The target is a DUF306 domain-containing protein from Helicobacter.

Target sequence: MNLKYFFLSGMLGALVIGCGNAQDIQRDIMAKWTLNTLSDGHKEINVGLSEHNAFIHFESDKGFYGNAGCNNFFGNYQIQANTLIVGGAGMTRMMCAPESMEVEDALMRILSDGNTSAYISGNNLILQKGNIKAVFSR

Starting nanobody, numbered sequentially along the chain: QVQLVEYGGGSVQAGGYLRLSCVASGSLSSFFLLGWYRQAPGKERELVASIINYDTTAYADSVKGRFTISRDNAKNTVYLQMNSLKPEDTAVYYCAAITRGGTSFDYWGQGTQVTVSS

Predicted structure:
């Protein structure tokens, strides 16, 4: 163990602690977020084929809802650090065009019960679960 | 307990219109998601329109552009405006709802008959 050349990145990390948390996701997530891009880890899914863009709206009462291109969806959420914890997720069950169903299937995997990585930068929200990544804007 | 009651069914000729109403006995604002289902003879019940809050609507492809769902919380009523009706729209129409925190349609009206003749 050599102590003489120890770059404690933790000392630089301590300086970041005082910069304010740009990741105050709990406060900043409460908006309507329109889906811009969606990837399943192999390809970008075409989100632009419907008259309505998919969106998600997070409410102050810990609920979320939106439209996945065809069907309406809903659920409950909690924020812990950079994690969106989803519970009680559900969706209406109309049959729709295949391209809308592809968007819906991927988006609902991100919003299934469990933990989803969440990151907000300016007007962008990035949700990721497994290989599925969605980028939204407000 | 809250009850849902449908009004406005009837018989019309193809190309006609009807407006269905679903009146809640309690406050409509306690419902998170409201929908209109229909069931034609010998067919499974299908969701044709839904609304969350006042502006998040969705429609089955078979009715898109012809049907419009809306709600008026002051009147405790959800509406289905049905235009350009076709014989295949003939069905019993049901109002249904999910409360906030719910995961399924647990509240149903008794239904109203819509008949569209050629």
């Amino acid at each position: 163990m050599n102590l003489k050349y120890f770059f404690l990145s933790g000392m630089l990390g301590a300086l970041v602690i005082g910069c304010g948390n740009a990741q105050d996701i709990q406060r900043d997530i409460m908006a309507k977020w329109t889906l811009n891009t969606l990837s399943d880890g192999h390809k970008e899914i075409n989100v632009g084929l419907s008259e309505h863009n998919a969106f998600i709206h997070f409410e102050s009462d810990k609920g979320f809802y939106g439209n996945a291109g065809c069907n309406n969806f809903f659920g409950n959420y909690q924020i812990q650090a950079n994690t969106l914890i989803v519970g009680g997720a559900g969706m209406t069950r109309m049959m729709c065009a295949p391209e809308s169903m592809e968007v819906e299937d991927a988006l609902m995997r991100i919003l299934s019960d469990g933990n989803t990585s969440a990151y907000i930068s300016g007007n962008n929200l990035i949700l990721q679960k497994g290989n599925i990544k969605a980028v939204f804007s407000r | 307990q809250v009850q849902l009651v449908e009004y406005g069914g009837g018989s019309v000729q193809a190309g006609g219109y009807l407006r269905l109403s679903c009146v809640a006995s309690g406050s409509l604002s306690s419902f998170f998601l409201l929908g209109w289902y229909r069931q034609a003879p010998g067919k499974e019940r299908e969701l044709v329109a839904s609304i969350i809050n006042y502006d998040t609507t969705a429609y089955a492809d078979s009715v898109k552009g012809r049907f419009t769902i809306s709600r008026d919380n002051a009147k405790n009523t959800v509406y289905l405006q049905m235009n350009s009706l076709k014989p295949e729209d003939t069905a019993v129409y049901y109002c249904a709802a999910i409360t906030r925190g719910g995961t399924s349609f647990d509240y149903w009206g008794q239904g109203t008959q819509v008949t569209v003749s050629s």

All structures are computed, and every gain, loss or retention of binding is a prediction rather than a measurement.

## Variant 1

Mutating the nanobody's Ile52 to Leu (CDR2) and Ile98 to Val (CDR3) is predicted to be favorable for binding. Leu52 keeps contact with target Tyr65 and Asn72 and also reaches Phe55 and Gly66, while the smaller Val98 still lies against target Phe74. The wider hydrophobic contact may outweigh the loss of a backbone hydrogen bond between binder Thr56 and target Asn72. This variant becomes the parent sequence.

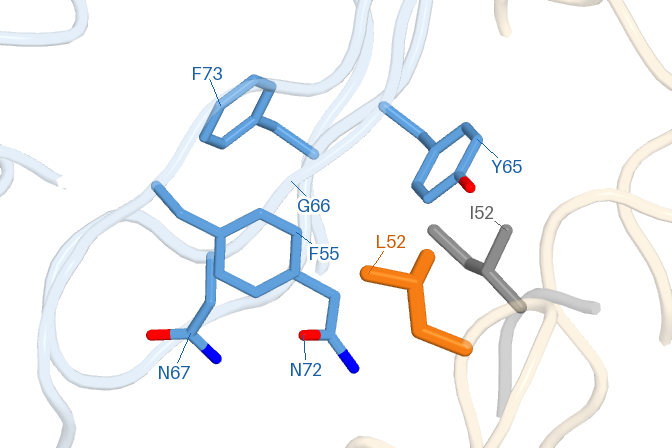
Ile52 to Leu near target Phe55, Tyr65, Gly66 and Asn72, with the old side chain gray, the new one orange and target residues blue. Only one of the repeated predictions is pictured each time, with dashes for its possible hydrogen bonds; the discussion ignores those that don't recur across predictions.

## Variant 2

With Ser50 to Lys, Tyr59 to Ser and Thr103 to Ile, the modelled variant seems to bind far less strongly than the parent sequence. No reliable complex emerges. In the parent, Ser50 hydrogen-bonds to target Asn72, Tyr59 grazes target Met94, and Thr103 rests on target Gly88 and Ala89. A long, charged lysine may fit poorly in serine's place.

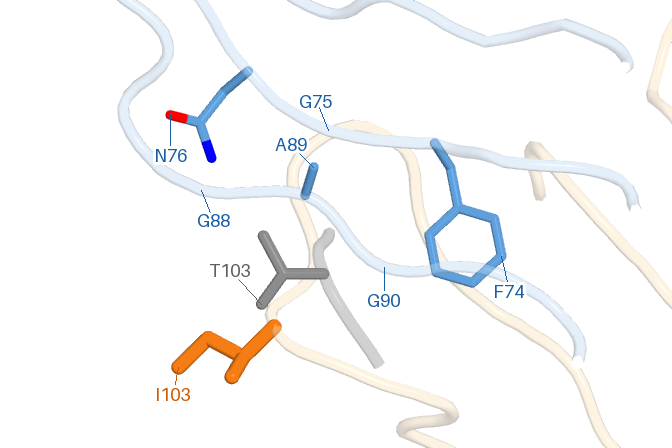
Thr103 to Ile, overlaid on the parent's pose, near target Gly88 and Ala89.

## Variant 3

Val98 to Pro, Gly102 to Gln and Phe105 to Pro are tried in CDR3; predicted binding drops sharply. The variant has no dependable placement. Val98 and Phe105 normally contact target Phe74 and Thr92, respectively, and two prolines could distort the backbone that presents them.

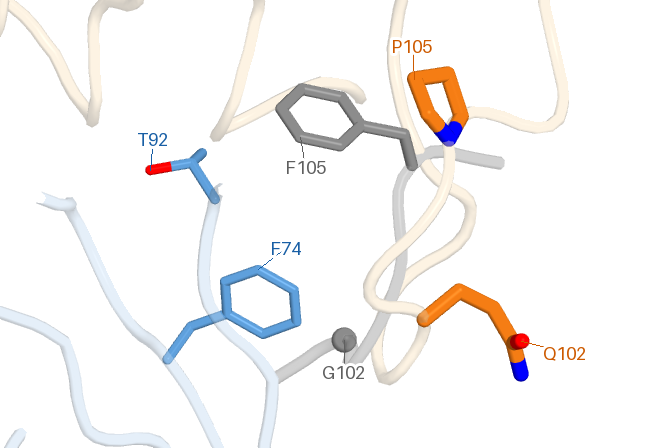
Phe105 to Pro and Gly102 to Gln, with target Phe74 and Thr92.

## Variant 4

Ser50 to Ala with Gly102 to Gln is predicted to be highly unfavorable for binding. Docking is again uncertain. Alanine lacks the hydroxyl that bonds to target Asn72, while glutamine adds bulk where Gly102 skims target Phe74 and Gly75. Either could be responsible.

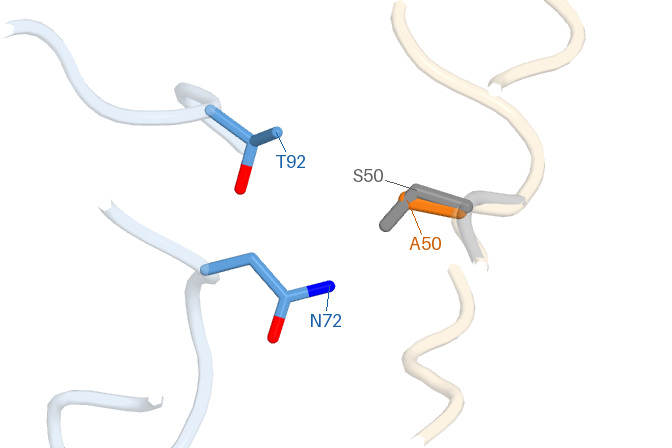
Ser50 to Ala, overlaid on the parent's pose, near target Asn72 and Thr92.

## Variant 5

The Phe32 to Ile variant, altered in CDR1, is expected to bind much more strongly than the parent sequence. Phe32 contacts target Gly63, Phe64 and Tyr65, whereas isoleucine retains only Tyr65. Binder Leu33 and Thr56 also lose contact with target Asn72 and Phe55, respectively. The contacts do not explain the gain, although a compact hydrophobic side chain may sit more easily here than a ring. Ile32 is carried forward.

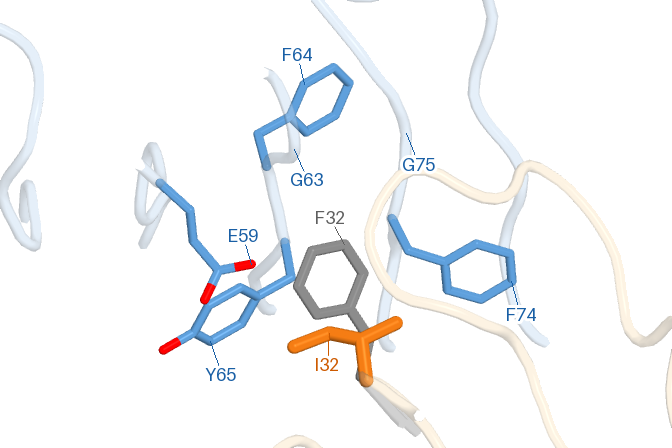
Phe32 to Ile beside target Gly63, Phe64, Tyr65 and Phe74.

## Variant 6

Asn53 to Gly and Ser104 to Asp are tried; binding drops in the model. Asn53, in CDR2, both hydrogen-bonds to and leans on target Tyr65, which glycine hardly reaches. Binder position 104 only brushes target Phe74 with either residue, making the lost asparagine the likelier cause.

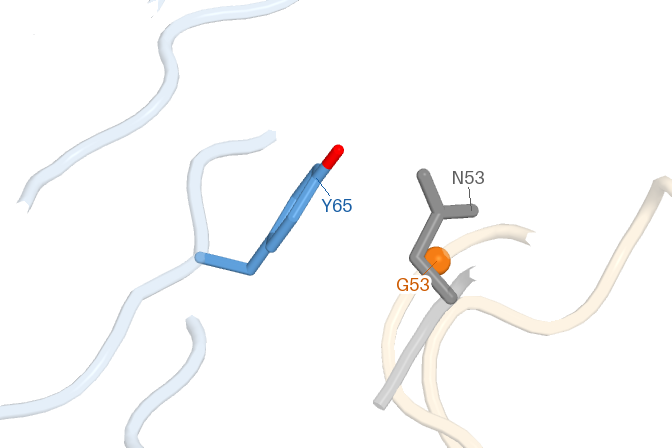
Asn53 to Gly beside target Tyr65.

## Variant 7

Combining Leu33 to Ala, Thr56 to Ser and Tyr59 to Trp is computed to be very unfavorable for binding. Ser56 gains contact with target Phe55 and a hydrogen bond to target Asn72, while Trp59 remains marginal to target Met94. Ala33 still meets target Phe74 and may cover its ring less well than leucine, but the contacts give no clear explanation.

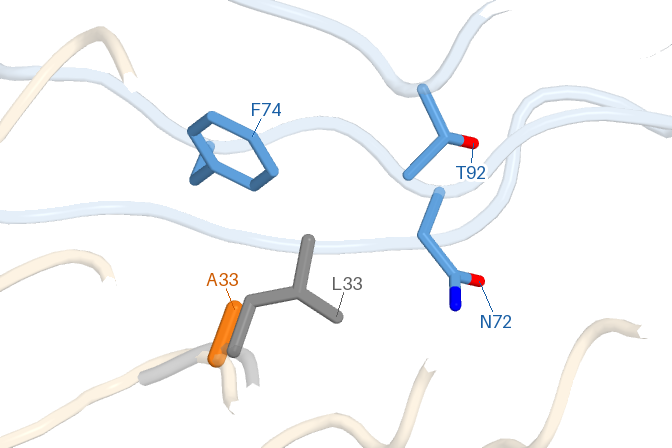
Leu33 to Ala near target Asn72, Phe74 and Thr92.

## Variant 8

With Ile32 to Trp, Tyr54 to Val and Val98 to Gly, predicted binding appears far weaker than for the parent sequence. No convincing pose is found. Tryptophan may crowd target Tyr65, and glycine removes a side chain that contacts target Phe74. Binder Tyr54 has no consistent target contact to lose.

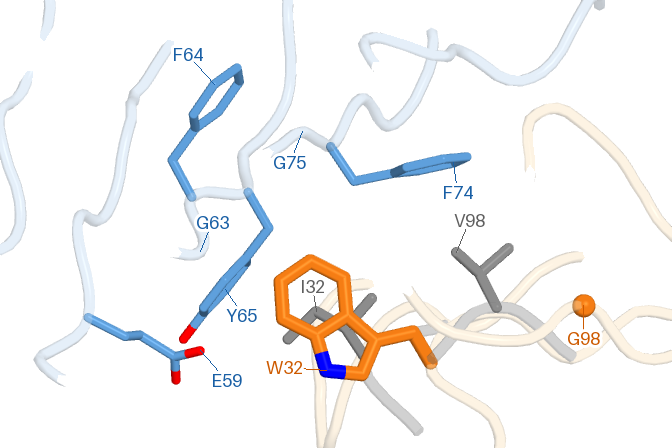
Ile32 to Trp and Val98 to Gly near target Tyr65 and Phe74.

## Variant 9

Ile51 to His, Leu52 to Val and Ser104 to Asp are tried; modelled binding rises. His51 newly grazes target Asn72, Val52 keeps target Tyr65 and Asn72 but releases Gly66, and Asp104 stays peripheral. Elsewhere, binder Ile32 gains target Phe74, binder Leu33 gains target Thr92, and binder Asp55 forms a salt bridge with target Lys32. These additions suggest a better-seated interface, though no single mutation can be credited. All three enter the parent sequence.

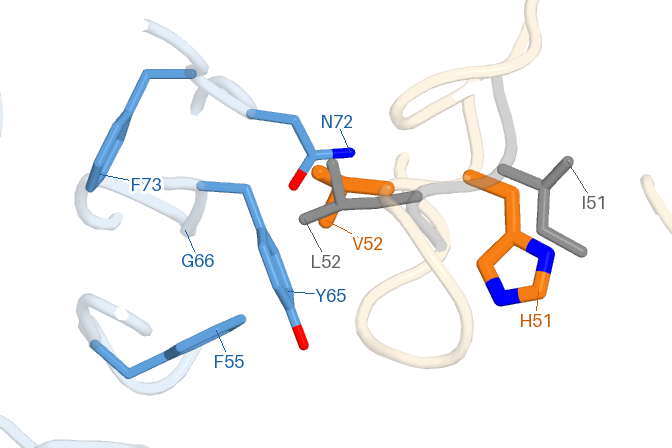
Leu52 to Val and Ile51 to His near target Tyr65, Gly66 and Asn72.

## Variant 10

Ile32 to Thr, Ser50 to Asp and Phe105 to Tyr together are predicted to be strongly unfavorable for binding. Thr32 keeps target Tyr65 but loses Phe74. Tyr105 largely withdraws from target Thr92, which binder Leu33 also loses. Asp50 preserves the hydrogen bond to target Asn72, so that bond alone is insufficient. Added polarity probably suits these hydrophobic contacts poorly.

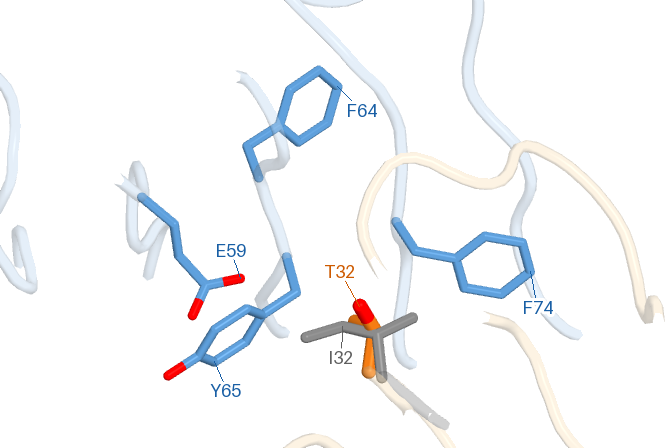
Ile32 to Thr beside target Tyr65 and Phe74.

## Variant 11

The variant carrying Leu33 to Ile, Asn53 to Leu and Thr103 to Ala seems, by computation, to bind much less strongly than the parent sequence. Ile33 keeps target Phe74 but trades Thr92 for Asn72. Leu53 contacts target Tyr65 without a hydrogen bond, and Ala103 loses threonine's close fit against target Gly88 and Ala89. Binder Thr56's backbone bond to target Asn72, present in this parent, also disappears. Several losses plausibly add up.

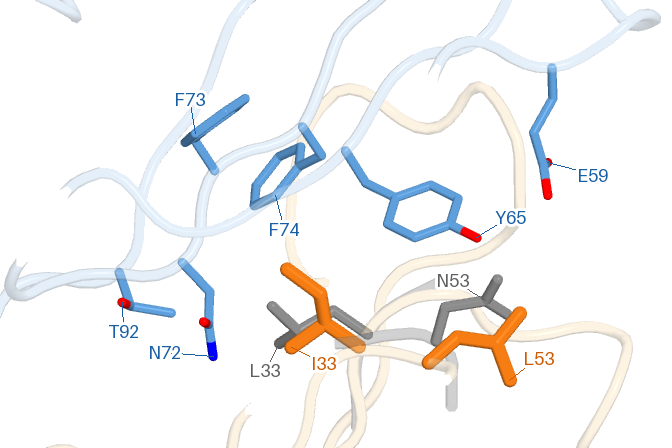
Leu33 to Ile and Asn53 to Leu near target Tyr65, Asn72, Phe74 and Thr92.

## Variant 12

Thr57 to Gly is tried in CDR2; predicted binding falls steeply. Either residue only skims target His52. However, neighboring Thr56 loses its contact with target Asn67 and its backbone bond to Asn72, and binder Thr103 loses target Ala89. The effect appears indirect: flexible glycine may loosen a segment that threonine holds extended.

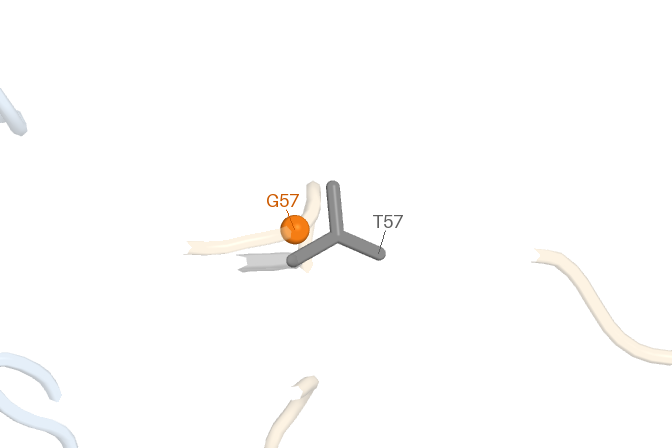
Thr57 to Gly, with no target residue close enough to be drawn.

## Variant 13

Ile32 to Phe with Ala58 to Leu is expected to be very unfavorable for binding. The complex cannot be modelled reliably. Ile32 contacts target Tyr65 and Phe74, and phenylalanine has already proved the weaker choice in prediction. Because earlier Phe32 designs still dock, leucine may add a problem where the small Ala58 meets target His52.

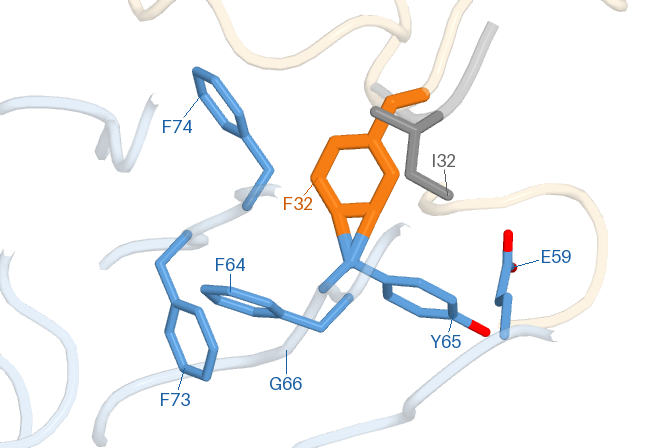
Ile32 to Phe near target Phe64, Tyr65 and Phe74.

## Variant 14

With Ser50 to Gly and Val98 to Ile, the variant appears in the model to bind far less strongly than the parent sequence. Its position on the target is unresolved. The starting design accommodates Ile98 against target Phe74, so suspicion falls mainly on losing Ser50's hydrogen bond to target Asn72.

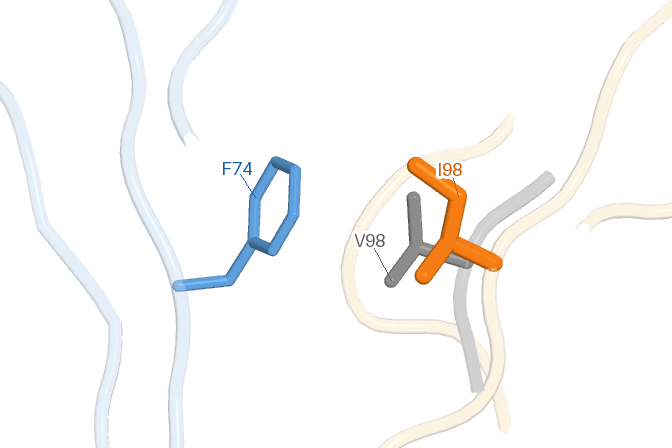
Val98 to Ile, overlaid on the parent's pose, beside target Phe74.

## Variant 15

Leu33 to Ile and Asn53 to Phe are tried; computed binding drops markedly. Ile33 again loses target Thr92, and Phe53 lies against target Tyr65 but cannot hydrogen-bond to it. Binder Thr56 loses its backbone bond to target Asn72. A new contact between binder Phe105 and target Phe74 apparently does not compensate.

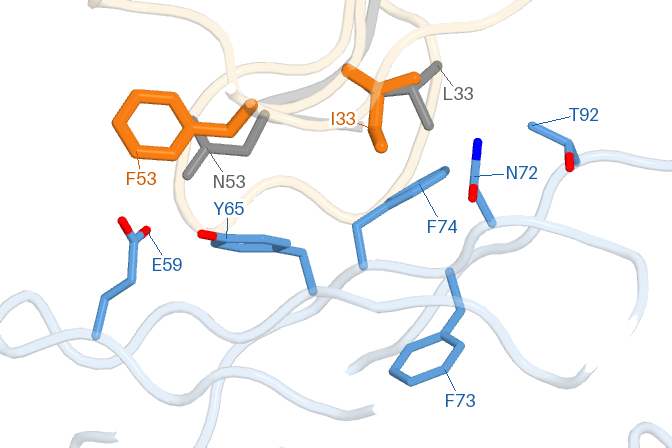
Leu33 to Ile and Asn53 to Phe near target Tyr65, Phe74 and Thr92.

## Variant 16

Ala58 to Met with Gly101 to Ser is predicted to be highly unfavorable for binding. No trustworthy pose results. Methionine may be too large beside target His52. Gly101, in CDR3, makes a backbone hydrogen bond to target Asn76, possibly from a conformation that serine disfavors.

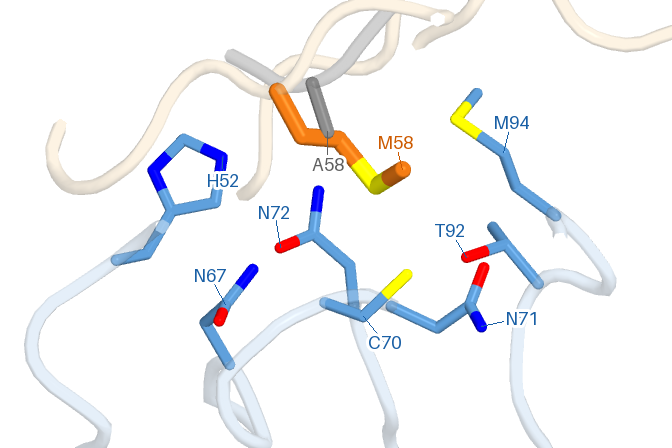
Ala58 to Met near target His52, Asn67 and Met94.

## Variant 17

The Val52 to Met and Arg100 to Tyr variant is expected to bind much less strongly than the parent sequence. Met52 adds target Gly66 to valine's contacts. Tyr100 lies against target Glu59 and Tyr65, but arginine's salt bridge to Glu59 is gone. Binder Leu33 also loses target Thr92, and binder Thr56 loses target His52 and Asn67. Aromatic contact probably substitutes poorly for the charge pair, though methionine may contribute.

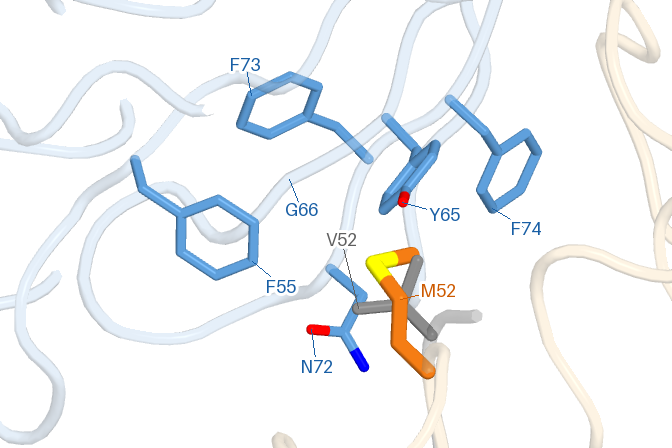
Val52 to Met near target Tyr65, Gly66 and Asn72.

## What the predictions favor

Variant 9 is the best design overall, with a confidently modelled interface and much stronger predicted binding than the start. It carries Phe32 to Ile, Ile51 to His, Ile52 to Val, Ile98 to Val and Ser104 to Asp.

Final sequence: QVQLVEYGGGSVQAGGYLRLSCVASGSLSSFILLGWYRQAPGKERELVASHVNYDTTAYADSVKGRFTISRDNAKNTVYLQMNSLKPEDTAVYYCAAVTRGGTDFDYWGQGTQVTVSS

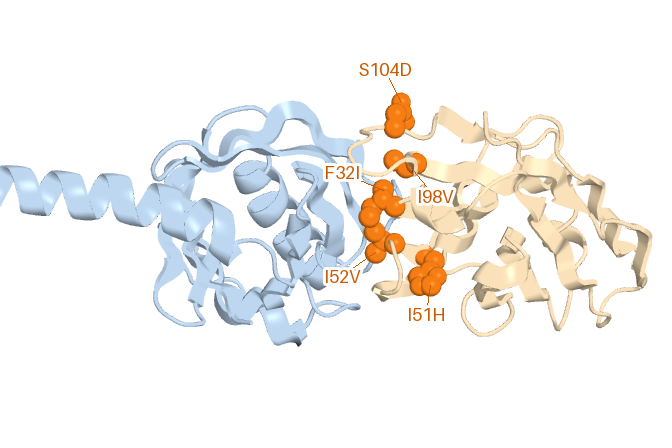
The final complex, with the target pale blue, the binder pale orange and side chains that differ from the start as orange spheres.

The predictions favor moderately sized aliphatic side chains against the target's strand residues Tyr65 and Phe74, supplied by binder Ile32, Leu33, Val52 and Val98. Ile32 is the only gain isolated by a single mutation. Binder Leu33, Phe105 and framework Leu47 extend this hydrophobic surface to target Thr92.

Polar partners complete the modelled interface. Target Asn72 pairs with binder Ser50 and the Thr56 backbone, target Tyr65 with binder Asn53, and target Asn76 with the binder's Gly101 backbone. Binder Asp55, Lys64 and Arg100 form salt bridges with target Lys32, Glu51 and Glu59, respectively.

The predictions disfavor glycine at binder position 57, even though it scarcely contacts the target. With less certainty, because the mutations come in groups, they also argue against aromatic or polar residues at binder position 32, bulk at 58, prolines in CDR3, and replacing Leu33, Ser50, Asn53 or Arg100.